Researcher: The target is a type II toxin-antitoxin system RelE/ParE family toxin from Gammaproteobacteria.

Target sequence: MPQAWTAVYHSDVFNDLQTIGKINAARVLKVIESSLIPDPLTGGVSAGPALPGCYLFKIDDYHILYQLDVNHAEVYVLAIRQETGLSGCGSQKAKTHREVGQ

Starting nanobody: DVQLVESGGGLVQPGGSLRLSCAASGFTFSRYDMGWFRQAPGKEREFIGAISRSGLSKFYAVSEKGRFTISRDNSKNTLYLQMNSLRPEDTAVYYCAAGYDEGFLISWFDYWGQGTLVTVSS

This is the structural model for those sequences.
């Protein structure tokens, strides 16, 4: 059964998007729509036993943590995190100022 | 000239439902992310939710999760807000807004409607 899936973003993701910056955030959101949403049942891998029921999808240096609601055909995005490796700058706890649409 | 016109507001009893519509003209609707906001008397404008130009991505304010559903029909140039389980605290003027920017979904909202009044009261 092919369903039209949608992504629904947890409000905490707004802070994640501000942390990675407007340009990178827009690109990541577009790739989620083009690459994850068309077939979310096969798009990612399990996030492991510490996060049961969660999946990871990788876009460049970014990991998308999400859950699936098959009954409503929704990809519930919980977090978007950058792996910064050696730089040490990747904490999303720096600011929460931005509202949606600003 | 860009126009956004909300409709569907009115008086409803607590626990009831309403569907708001926002009819858009004067621009290519499918190129714009859309949002719903509301403003109660004496309060600051409050974000309700947003939907991407494709309709595939949605954000909601935490306080409204599960009761409100945002959707759009790009073939009809119309944005919708389905509101269920309404409470007196939902009484406000509801506004639709449109934003076009390279920022995709997280951009500024440039255009605003005039609003439609929703009153939730016995």
């Amino acid at each position: 059964m092919p369903q039209a899936w949608t992504a629904v973003y947890h409000s905490d993701v707004f802070n994640d998007l501000q942390t990675i910056g407007k340009i990178n955030a827009a690109r990541v959101l577009k790739v989620i729509e083009s690459s994850l949403i068309p077939d979310p049942l096969t798009g990612g891998v399990s996030a492991g036993p510490a996060l049961p029921g969660c999946y990871l999808f990788k876009i460049d240096d970014y990991h998308i943590l999400y859950q699936l609601d098959v009954n409503h055909a929704e990809v519930y995005v919980l977090a978007i995190r950058q792996e910064t490796g050696l730089s040490g700058c990747g904490s999303q706890k720096a600011k929460t100022h931005r509202e949606v649409g600003q | 000239d860009v126009q956004l016109v909300e409709s569907g507001g009115g008086l409803v009893q607590p626990g009831g439902s309403l569907r708001l519509s926002c009819a858009a003209s004067g621009f290519t609707f499918s190129r714009y992310d859309m949002g719903w906001f509301r403003q109660a008397p004496g309060k600051e404008r409050e974000f309700i939710g947003a939907i991407s130009r494709s309709g595939l991505s949605k954000f909601y304010a935490v306080s409204e999760k599960g009761r409100f559903t945002i959707s759009r029909d790009n073939s009809k140039n119309t944005l919708y807000l389905q509101m269920n389980s309404l409470r007196p605290e939902d009484t406000a003027v509801y506004y639709c807004a449109a934003g076009y920017d390279e920022g995709f979904l997280i951009s500024w909202f440039d255009y605003w409607g005039q609003g439609t009044l929703v009153t939730v009261s016995s």

Modeller: Every structure and outcome here comes from computational prediction, not from measurement.

Researcher: I'm planning to introduce Gly55Leu/Phe104Val/Ser107Ile into the starting nanobody, our baseline. Gly55 grazes target Thr6, Phe104 rests against target Leu29, and Ser107 has no stable partner. What happens to binding?

Modeller: Predicted binding decreases, so the baseline stays. Leu55 and Val104 keep the old contacts, while in a shifted pose Ile107 meets target Phe14 and Leu17, and binder Trp108 meets target Ala25. These added contacts don't explain the decline.

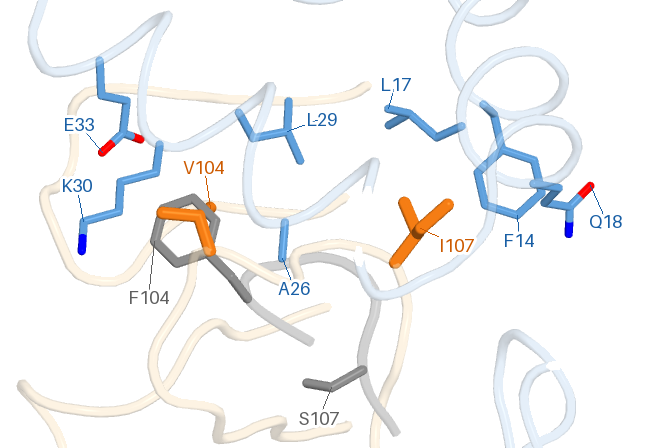
Phe104Val and Ser107Ile near target Phe14, Leu17 and Leu29, with old side chains gray, new ones orange and target residues blue. Dashes in these pictures mark polar contacts in a single prediction; the description keeps to bonds found in a majority of the models.

Researcher: Ser52, in the binder's CDR2 loop, hydrogen-bonds to target Glu33. Is Ser52Thr predicted to bind more tightly or more loosely than the baseline?

Modeller: More tightly, by prediction, and it becomes the baseline. Thr52 keeps the bond, the pose shifts, and binder Phe59 gains contact with target Leu29. Threonine retains the hydroxyl and adds a methyl group, which may steady the loop in a better position.

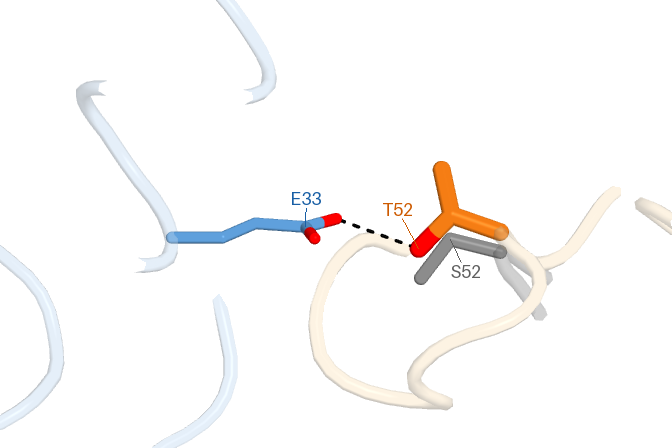
Ser52Thr beside target Glu33.

Researcher: Binder Ser57 lies against target Tyr9 and hydrogen-bonds to both it and Glu33. Is the Ser57Tyr variant expected to bind more tightly than the baseline?

Modeller: No, it is predicted to bind far less tightly, and Ser57 stays. No reliable bound arrangement emerges. Serine's small side chain links a target strand to a target helix, and a bulky ring probably cannot fit there.

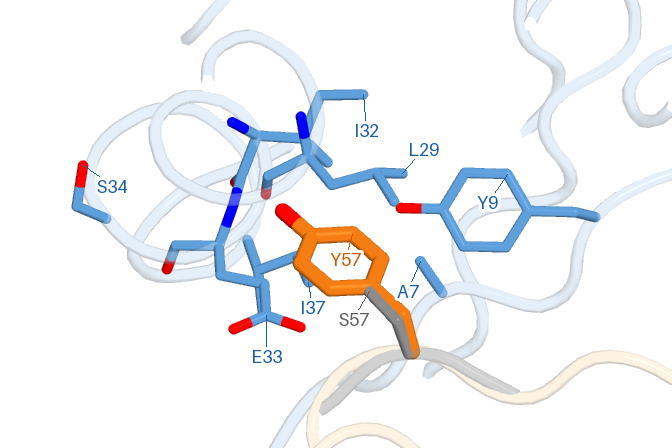
Ser57Tyr laid onto the earlier design's pose, near target Ala7, Tyr9, Glu33 and Ile37.

Researcher: Would modelled binding be better or worse after Leu56Met/Ser57Ile/Phe59Val? Leu56 pairs its backbone with target Ala7 and touches Glu33 and Ile37. Ser57 bridges target Tyr9 and Glu33, and Phe59 covers target Tyr9, Phe14, Leu17 and Leu29.

Modeller: Much worse, the prediction says, so none is kept. The binder cannot be placed with confidence. Losing the serine hydroxyl and the phenylalanine ring could both matter, but their effects aren't separable here.

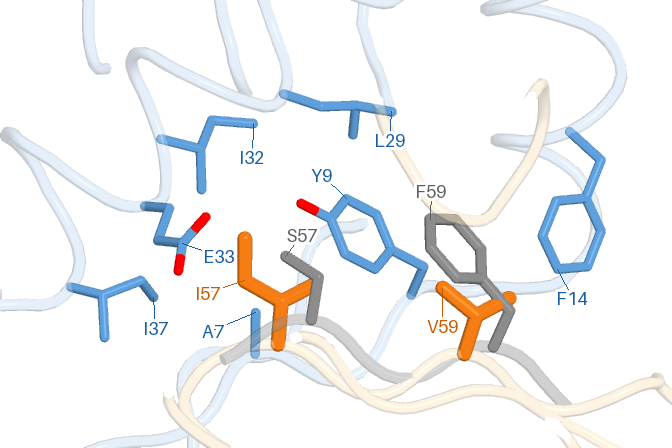
Phe59Val and Ser57Ile among target Tyr9, Phe14, Leu29 and Glu33.

Researcher: Binder Ser54 hydrogen-bonds to target Glu33, while Gly99 in CDR3 makes no lasting contact. Is predicted binding preserved, improved or reduced following Ser54Thr/Gly99Ala?

Modeller: Improved in the model, and both mutations join the baseline. Thr54 keeps the bond and also presses against Glu33, while Ala99 remains out of contact. Binder Asp101 gains a backbone hydrogen bond to target Lys22, and binder Glu102 reaches target Ala26. Closer packing or a stiffer CDR3 could be responsible.

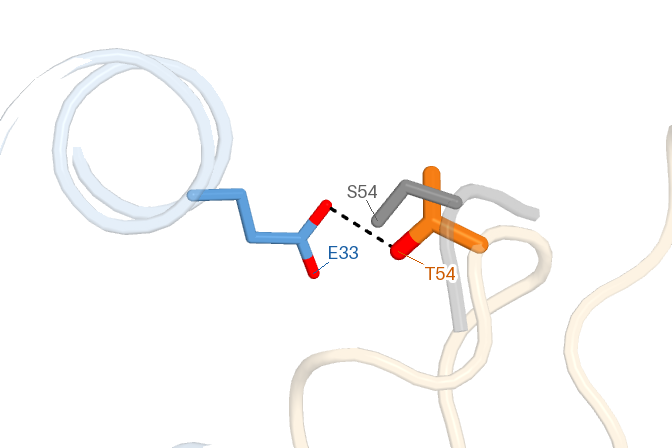
Ser54Thr next to target Glu33.

Researcher: What happens to binding with Thr54Asn/Phe59Met? Thr54 bonds to and leans on target Glu33, and Phe59 now touches target Tyr9, Leu17 and Leu29.

Modeller: Binding is expected to decrease, and the baseline holds. Asn54 still bonds to Glu33, but the pose moves and Met59 lies on target Tyr9, Ser11 and Phe14. Binder Leu105 and Ile106 gain contacts, yet the hydrogen bonds from Thr52 to target Glu33, Ser57 to target Tyr9 and Asp101 to target Lys22 disappear. Those losses plausibly outweigh the gains.

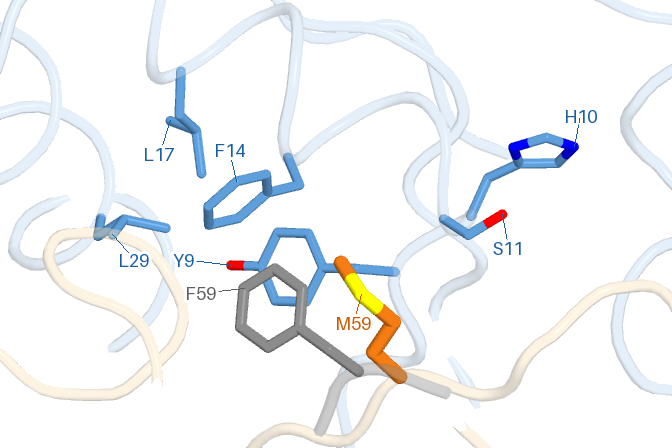
Phe59Met with target Tyr9, Ser11, Phe14, Leu17 and Leu29.

Researcher: In CDR3, Phe104 brushes target Phe14 and Leu29, Ile106 has no regular partner, and Ser107 skims target Phe14 and Gln18. Is Phe104Tyr/Ile106Val/Ser107Pro expected to bind more tightly or more loosely?

Modeller: More loosely, as modelled, so it is set aside. Tyr104 settles on target Ala25, Ala26 and Leu29, while Val106 and Pro107 make no stable contact. The pose shifts, and binder Asp101 and Glu102 lose their holds on target Lys22 and Ala26. The loop may be reshaped, perhaps by proline's restricted backbone.

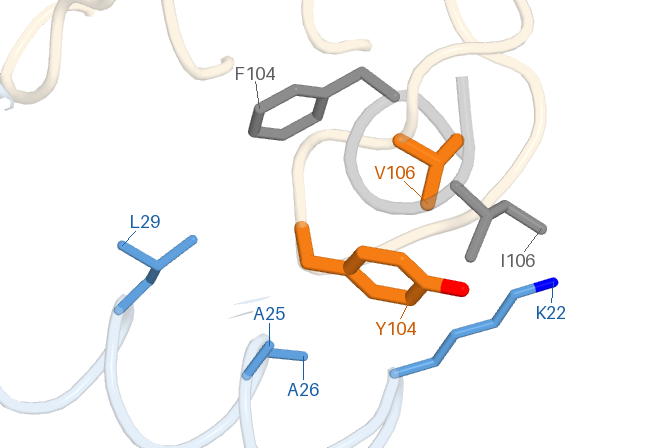
Phe104Tyr and Ile106Val near target Lys22, Ala25, Ala26 and Leu29, with the old binder laid onto the new pose.

Researcher: Binder Arg53 has no consistent contact with the target. Is Arg53Asp predicted to bind more tightly than the baseline?

Modeller: No, about as tightly in the prediction, and Arg53 stays. Asp53 forms a salt bridge with target Lys30 but sits near the like charge of target Glu33, against which binder Thr54 no longer packs. The attraction and the penalties may cancel.

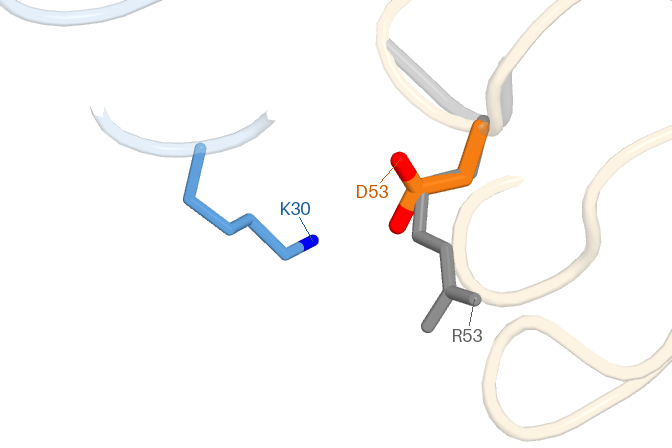
Arg53Asp beside target Lys30.

Researcher: Binder Thr52 hydrogen-bonds to target Glu33. Would the nanobody be expected to bind better or worse after Thr52Asn?

Modeller: Far worse, according to the model, so Thr52 remains. Asn52 still bonds to Glu33, but binder Ser57 loses its bonds to target Tyr9 and Glu33, and binder Phe59 leaves target Leu17. The longer amide seems to satisfy the glutamate at its neighbours' expense, whereas serine and threonine leave them room.

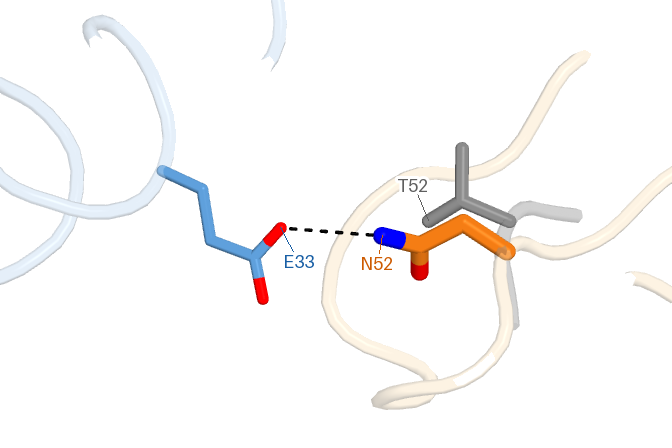
Thr52Asn beside target Glu33.

Researcher: Binder Ser107 only grazes target Phe14 and Gln18. Is computed binding preserved, improved or reduced following Ser107Asn?

Modeller: Predicted binding is preserved, and the baseline is unchanged. Asn107 finds no steady partner, which suggests that serine's glancing contacts contribute little.

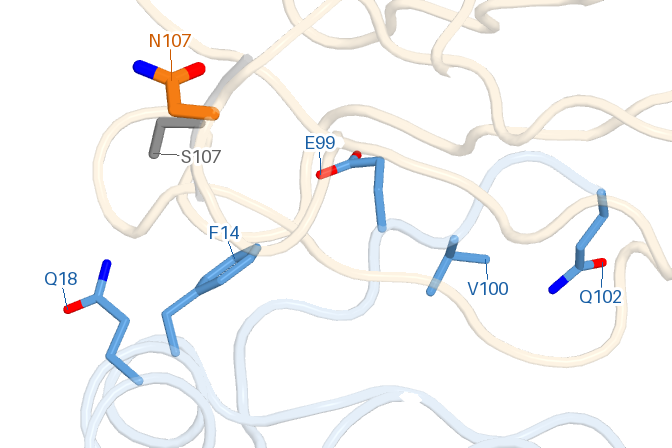
Ser107Asn near target Phe14 and Gln18.

Researcher: I'm considering Gly55Glu/Ser57Arg/Leu105Trp. Gly55 lightly touches target Thr6, Ser57 bonds to target Tyr9 and Glu33, and Leu105 sits against target Leu17, Ala25 and Leu29. What happens to binding?

Modeller: Computed binding falls sharply, and the variant is dropped. There is no trustworthy pose to inspect. Forcing arginine into serine's small space is a likely cause, though the other mutations may contribute.

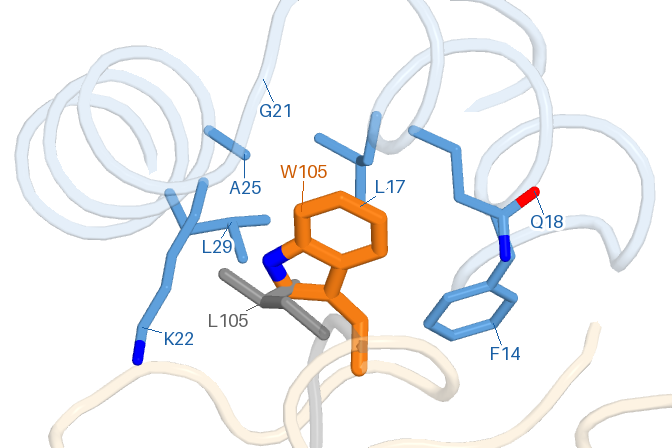
Leu105Trp among target Leu17, Lys22, Ala25 and Leu29.

Researcher: Is Ser57Ala/Phe104Val expected to bind more tightly or more loosely? It replaces the serine bridging target Tyr9 and Glu33, and the ring brushing target Phe14 and Leu29.

Modeller: Far more loosely, by prediction, so the baseline stands. Again no dependable pose appears. Alanine is too small to crowd the site, which suggests that Ser57's hydroxyl matters as well as its size, although Phe104Val may share the blame.

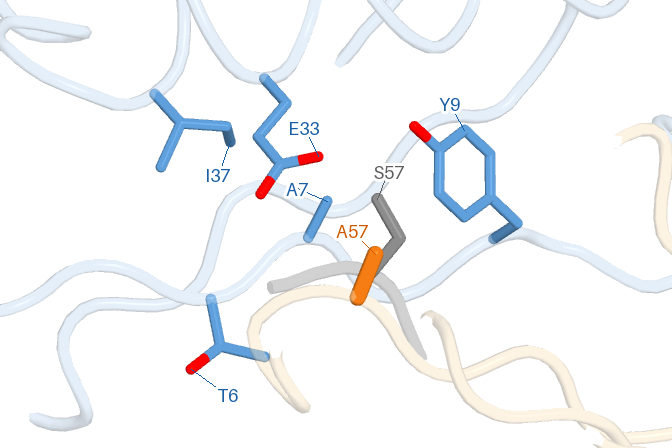
Ser57Ala near target Ala7, Tyr9 and Glu33.

Researcher: Binder Leu56 pairs with target Ala7's backbone and touches Glu33. Binder Asp101 has a backbone hydrogen bond to target Lys22, and Leu105 contacts target Leu17, Ala25 and Leu29. Is Leu56Gln/Asp101Asn/Leu105His predicted to bind more tightly?

Modeller: No, much less tightly in the model, and nothing carries forward. Gln56 keeps leucine's contacts, but Asn101 lets go of Lys22 and His105 lies against target Gln18 instead. Although binder Trp108 reaches Lys22, CDR3 appears to give up its hydrophobic patch with nothing taking over.

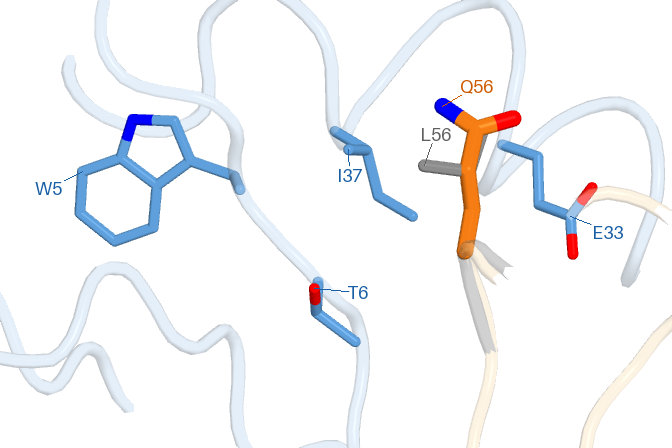
Leu56Gln with target Trp5, Thr6, Glu33 and Ile37.

Researcher: Binder Phe59 spans target Tyr9, Leu17 and Leu29. Would modelled binding be better or worse after Phe59Leu?

Modeller: Worse in the prediction, so Phe59 stays. Leu59 reaches only Tyr9. Binder Phe104 moves against target Tyr9 and Leu29, while binder Asp101 loses its bond to target Lys22. Leucine is hydrophobic too, but probably lacks the ring's reach across this surface.

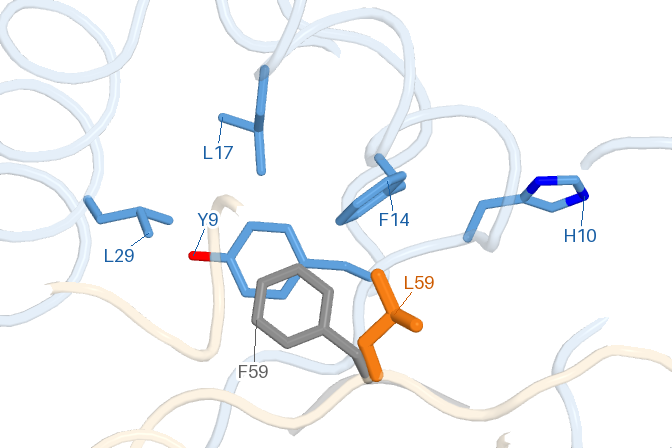
Phe59Leu among target Tyr9, Phe14, Leu17 and Leu29.

Researcher: Is computed binding preserved, improved or reduced following Leu105Asp/Ser107Glu/Phe109Tyr? Leu105 lies on target Leu17, Ala25 and Leu29, Ser107 skims target Phe14 and Gln18, and Phe109 has no stable contact.

Modeller: Improved in the prediction, making this the baseline. Asp105 and Tyr109 have no steady partners, and Glu107 just grazes Gln18. The pose shifts, and binder Phe104 takes over target Leu17 and Ala25 and pairs its backbone with that of target Lys22. Binder Asp101's backbone bond and Glu102's contact with target Ala26 are lost. The new acidic residues may favor solvent and turn the loop so that Phe104 fits better, but no single mutation can be credited.

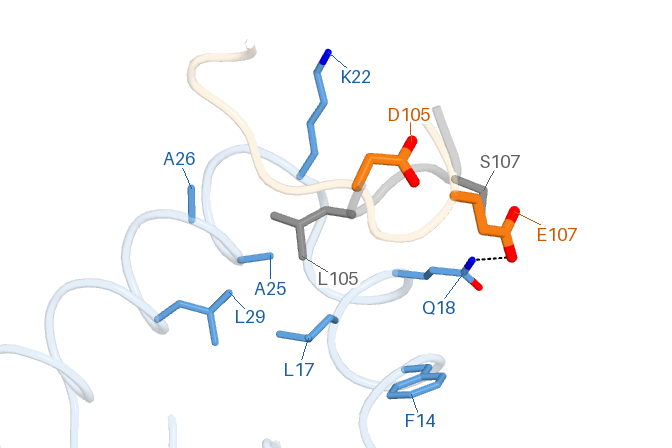
Leu105Asp and Ser107Glu near target Leu17, Gln18, Lys22, Ala25 and Leu29.

Researcher: What happens to binding with Thr52Asn/Gly103Asp/Ile106Phe? Thr52 bonds to target Glu33, Gly103 brushes target Lys22, Ile23 and Ala26, and Ile106 now rests on target Phe14.

Modeller: Predicted binding drops steeply, so the baseline holds. Asn52 and Phe106 keep those partners, Asp103 forms a salt bridge with target Lys22, and binder Glu102 forms one with target Lys30. However, binder Ser57 loses its bonds to target Tyr9 and Glu33, just as with Thr52Asn alone. The salt bridges apparently cannot compensate.

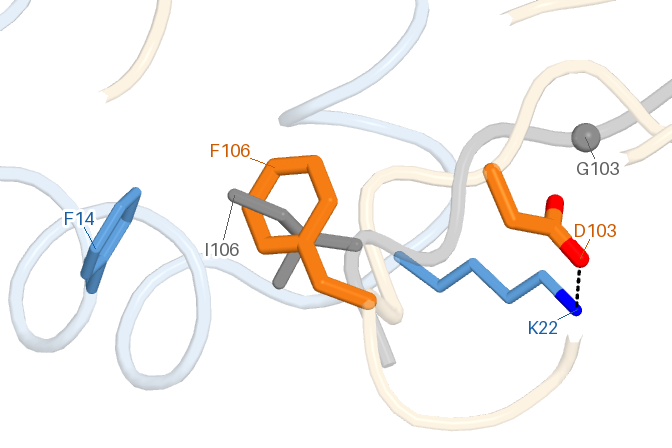
Gly103Asp and Ile106Phe near target Phe14 and Lys22, with the old binder laid onto the new pose.

Researcher: Binder Phe104 covers target Leu17, Ala25, Ala26 and Leu29 and bonds to Lys22's backbone, while binder Glu107 hardly touches target Gln18. Is Phe104Leu/Glu107Met predicted to bind more tightly or more loosely?

Modeller: More loosely is the expectation, and neither mutation is kept. Leu104 retains only Ala26 and Leu29, without the backbone bond, while Met107 reaches target Phe14. The smaller leucine probably fills the patch less well than the ring.

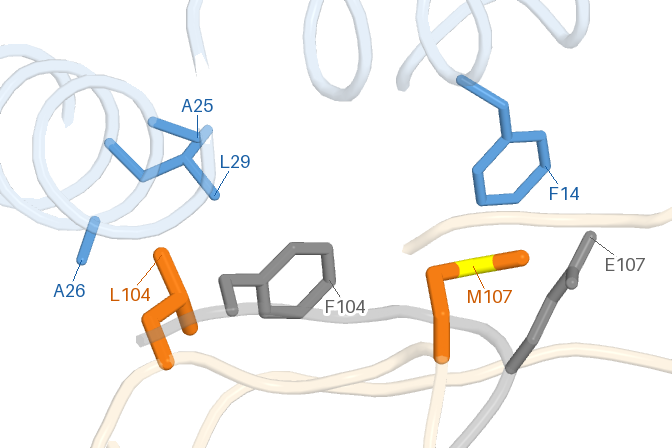
Phe104Leu and Glu107Met near target Phe14, Ala25, Ala26 and Leu29, with the old binder laid onto the new pose.

Researcher: Is Lys58His/Phe59Val/Ile106Phe expected to bind more tightly than the baseline? Lys58 pairs its backbone with target Ala7 and Tyr9, Phe59 covers target Tyr9, Phe14, Leu17 and Leu29, and Ile106 touches target Phe14.

Modeller: No, far less tightly as computed, so it is discarded. His58 keeps the backbone pairing and Phe106 stays on Phe14, but Val59 touches only Tyr9. In the shifted pose, binder Phe104 leaves target Lys22, Ala25 and Ala26 for Tyr9, while binder Asp101 and Glu102 gain contacts with target lysines. Shrinking residue 59 may therefore disturb both aromatic anchors.

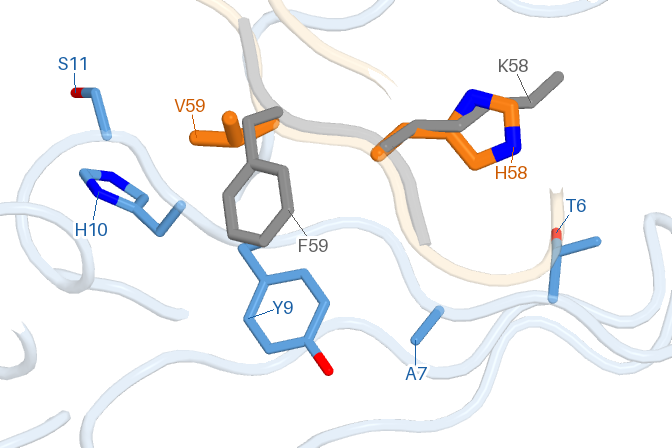
Lys58His and Phe59Val along target Thr6, Ala7, Tyr9, His10 and Ser11, with the old binder laid onto the new pose.

Researcher: Which design is best overall?

Modeller: The one carrying Ser52Thr/Ser54Thr/Gly99Ala/Leu105Asp/Ser107Glu/Phe109Tyr. It is predicted to bind far better than the starting nanobody, with a confidently modelled interface.

Final sequence: DVQLVESGGGLVQPGGSLRLSCAASGFTFSRYDMGWFRQAPGKEREFIGAITRTGLSKFYAVSEKGRFTISRDNSKNTLYLQMNSLRPEDTAVYYCAAAYDEGFDIEWYDYWGQGTLVTVSS

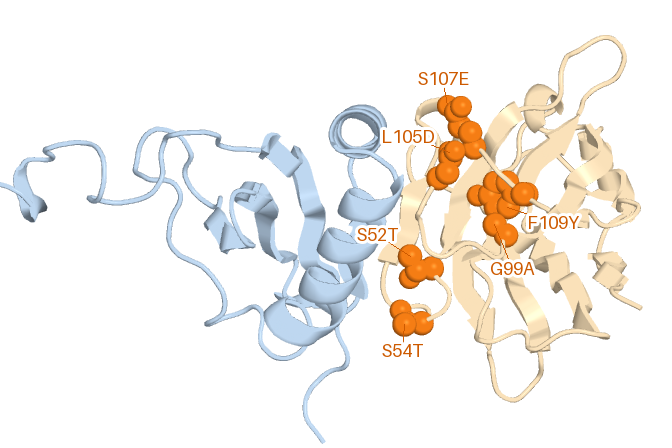
The whole final complex, with the target pale blue, the binder pale orange and the side chains that differ from the start as orange spheres.

Researcher: What does this target want from a binder?

Modeller: The predictions favor small hydroxyl side chains around target Glu33: threonine at binder position 52, threonine at 54 (introduced together with Ala99), and serine at 57, which also bonds to target Tyr9. Beside them, binder positions 56 and 58 pair with the target strand at Ala7 and Tyr9 through backbone bonds, which can survive side-chain changes.

They also favor phenylalanine at binder positions 59 and 104, together covering target Tyr9, Phe14, Leu17, Ala25, Ala26 and Leu29. Around that core, binder Phe47 and Ile106 meet target Phe14, binder Tyr60 meets target Val8, and binder Asp101 forms a salt bridge with target Lys22. Acidic residues at binder positions 105 and 107, alongside Tyr109, suit a loop in which Phe104 occupies the hydrophobic patch.

The changes to avoid, on these predictions, are replacing Ser57, putting asparagine at 52, and shrinking Phe59 or, less certainly, Phe104. Extra salt bridges or hydrophobic contacts at the edge are not expected to make up for disturbing that core.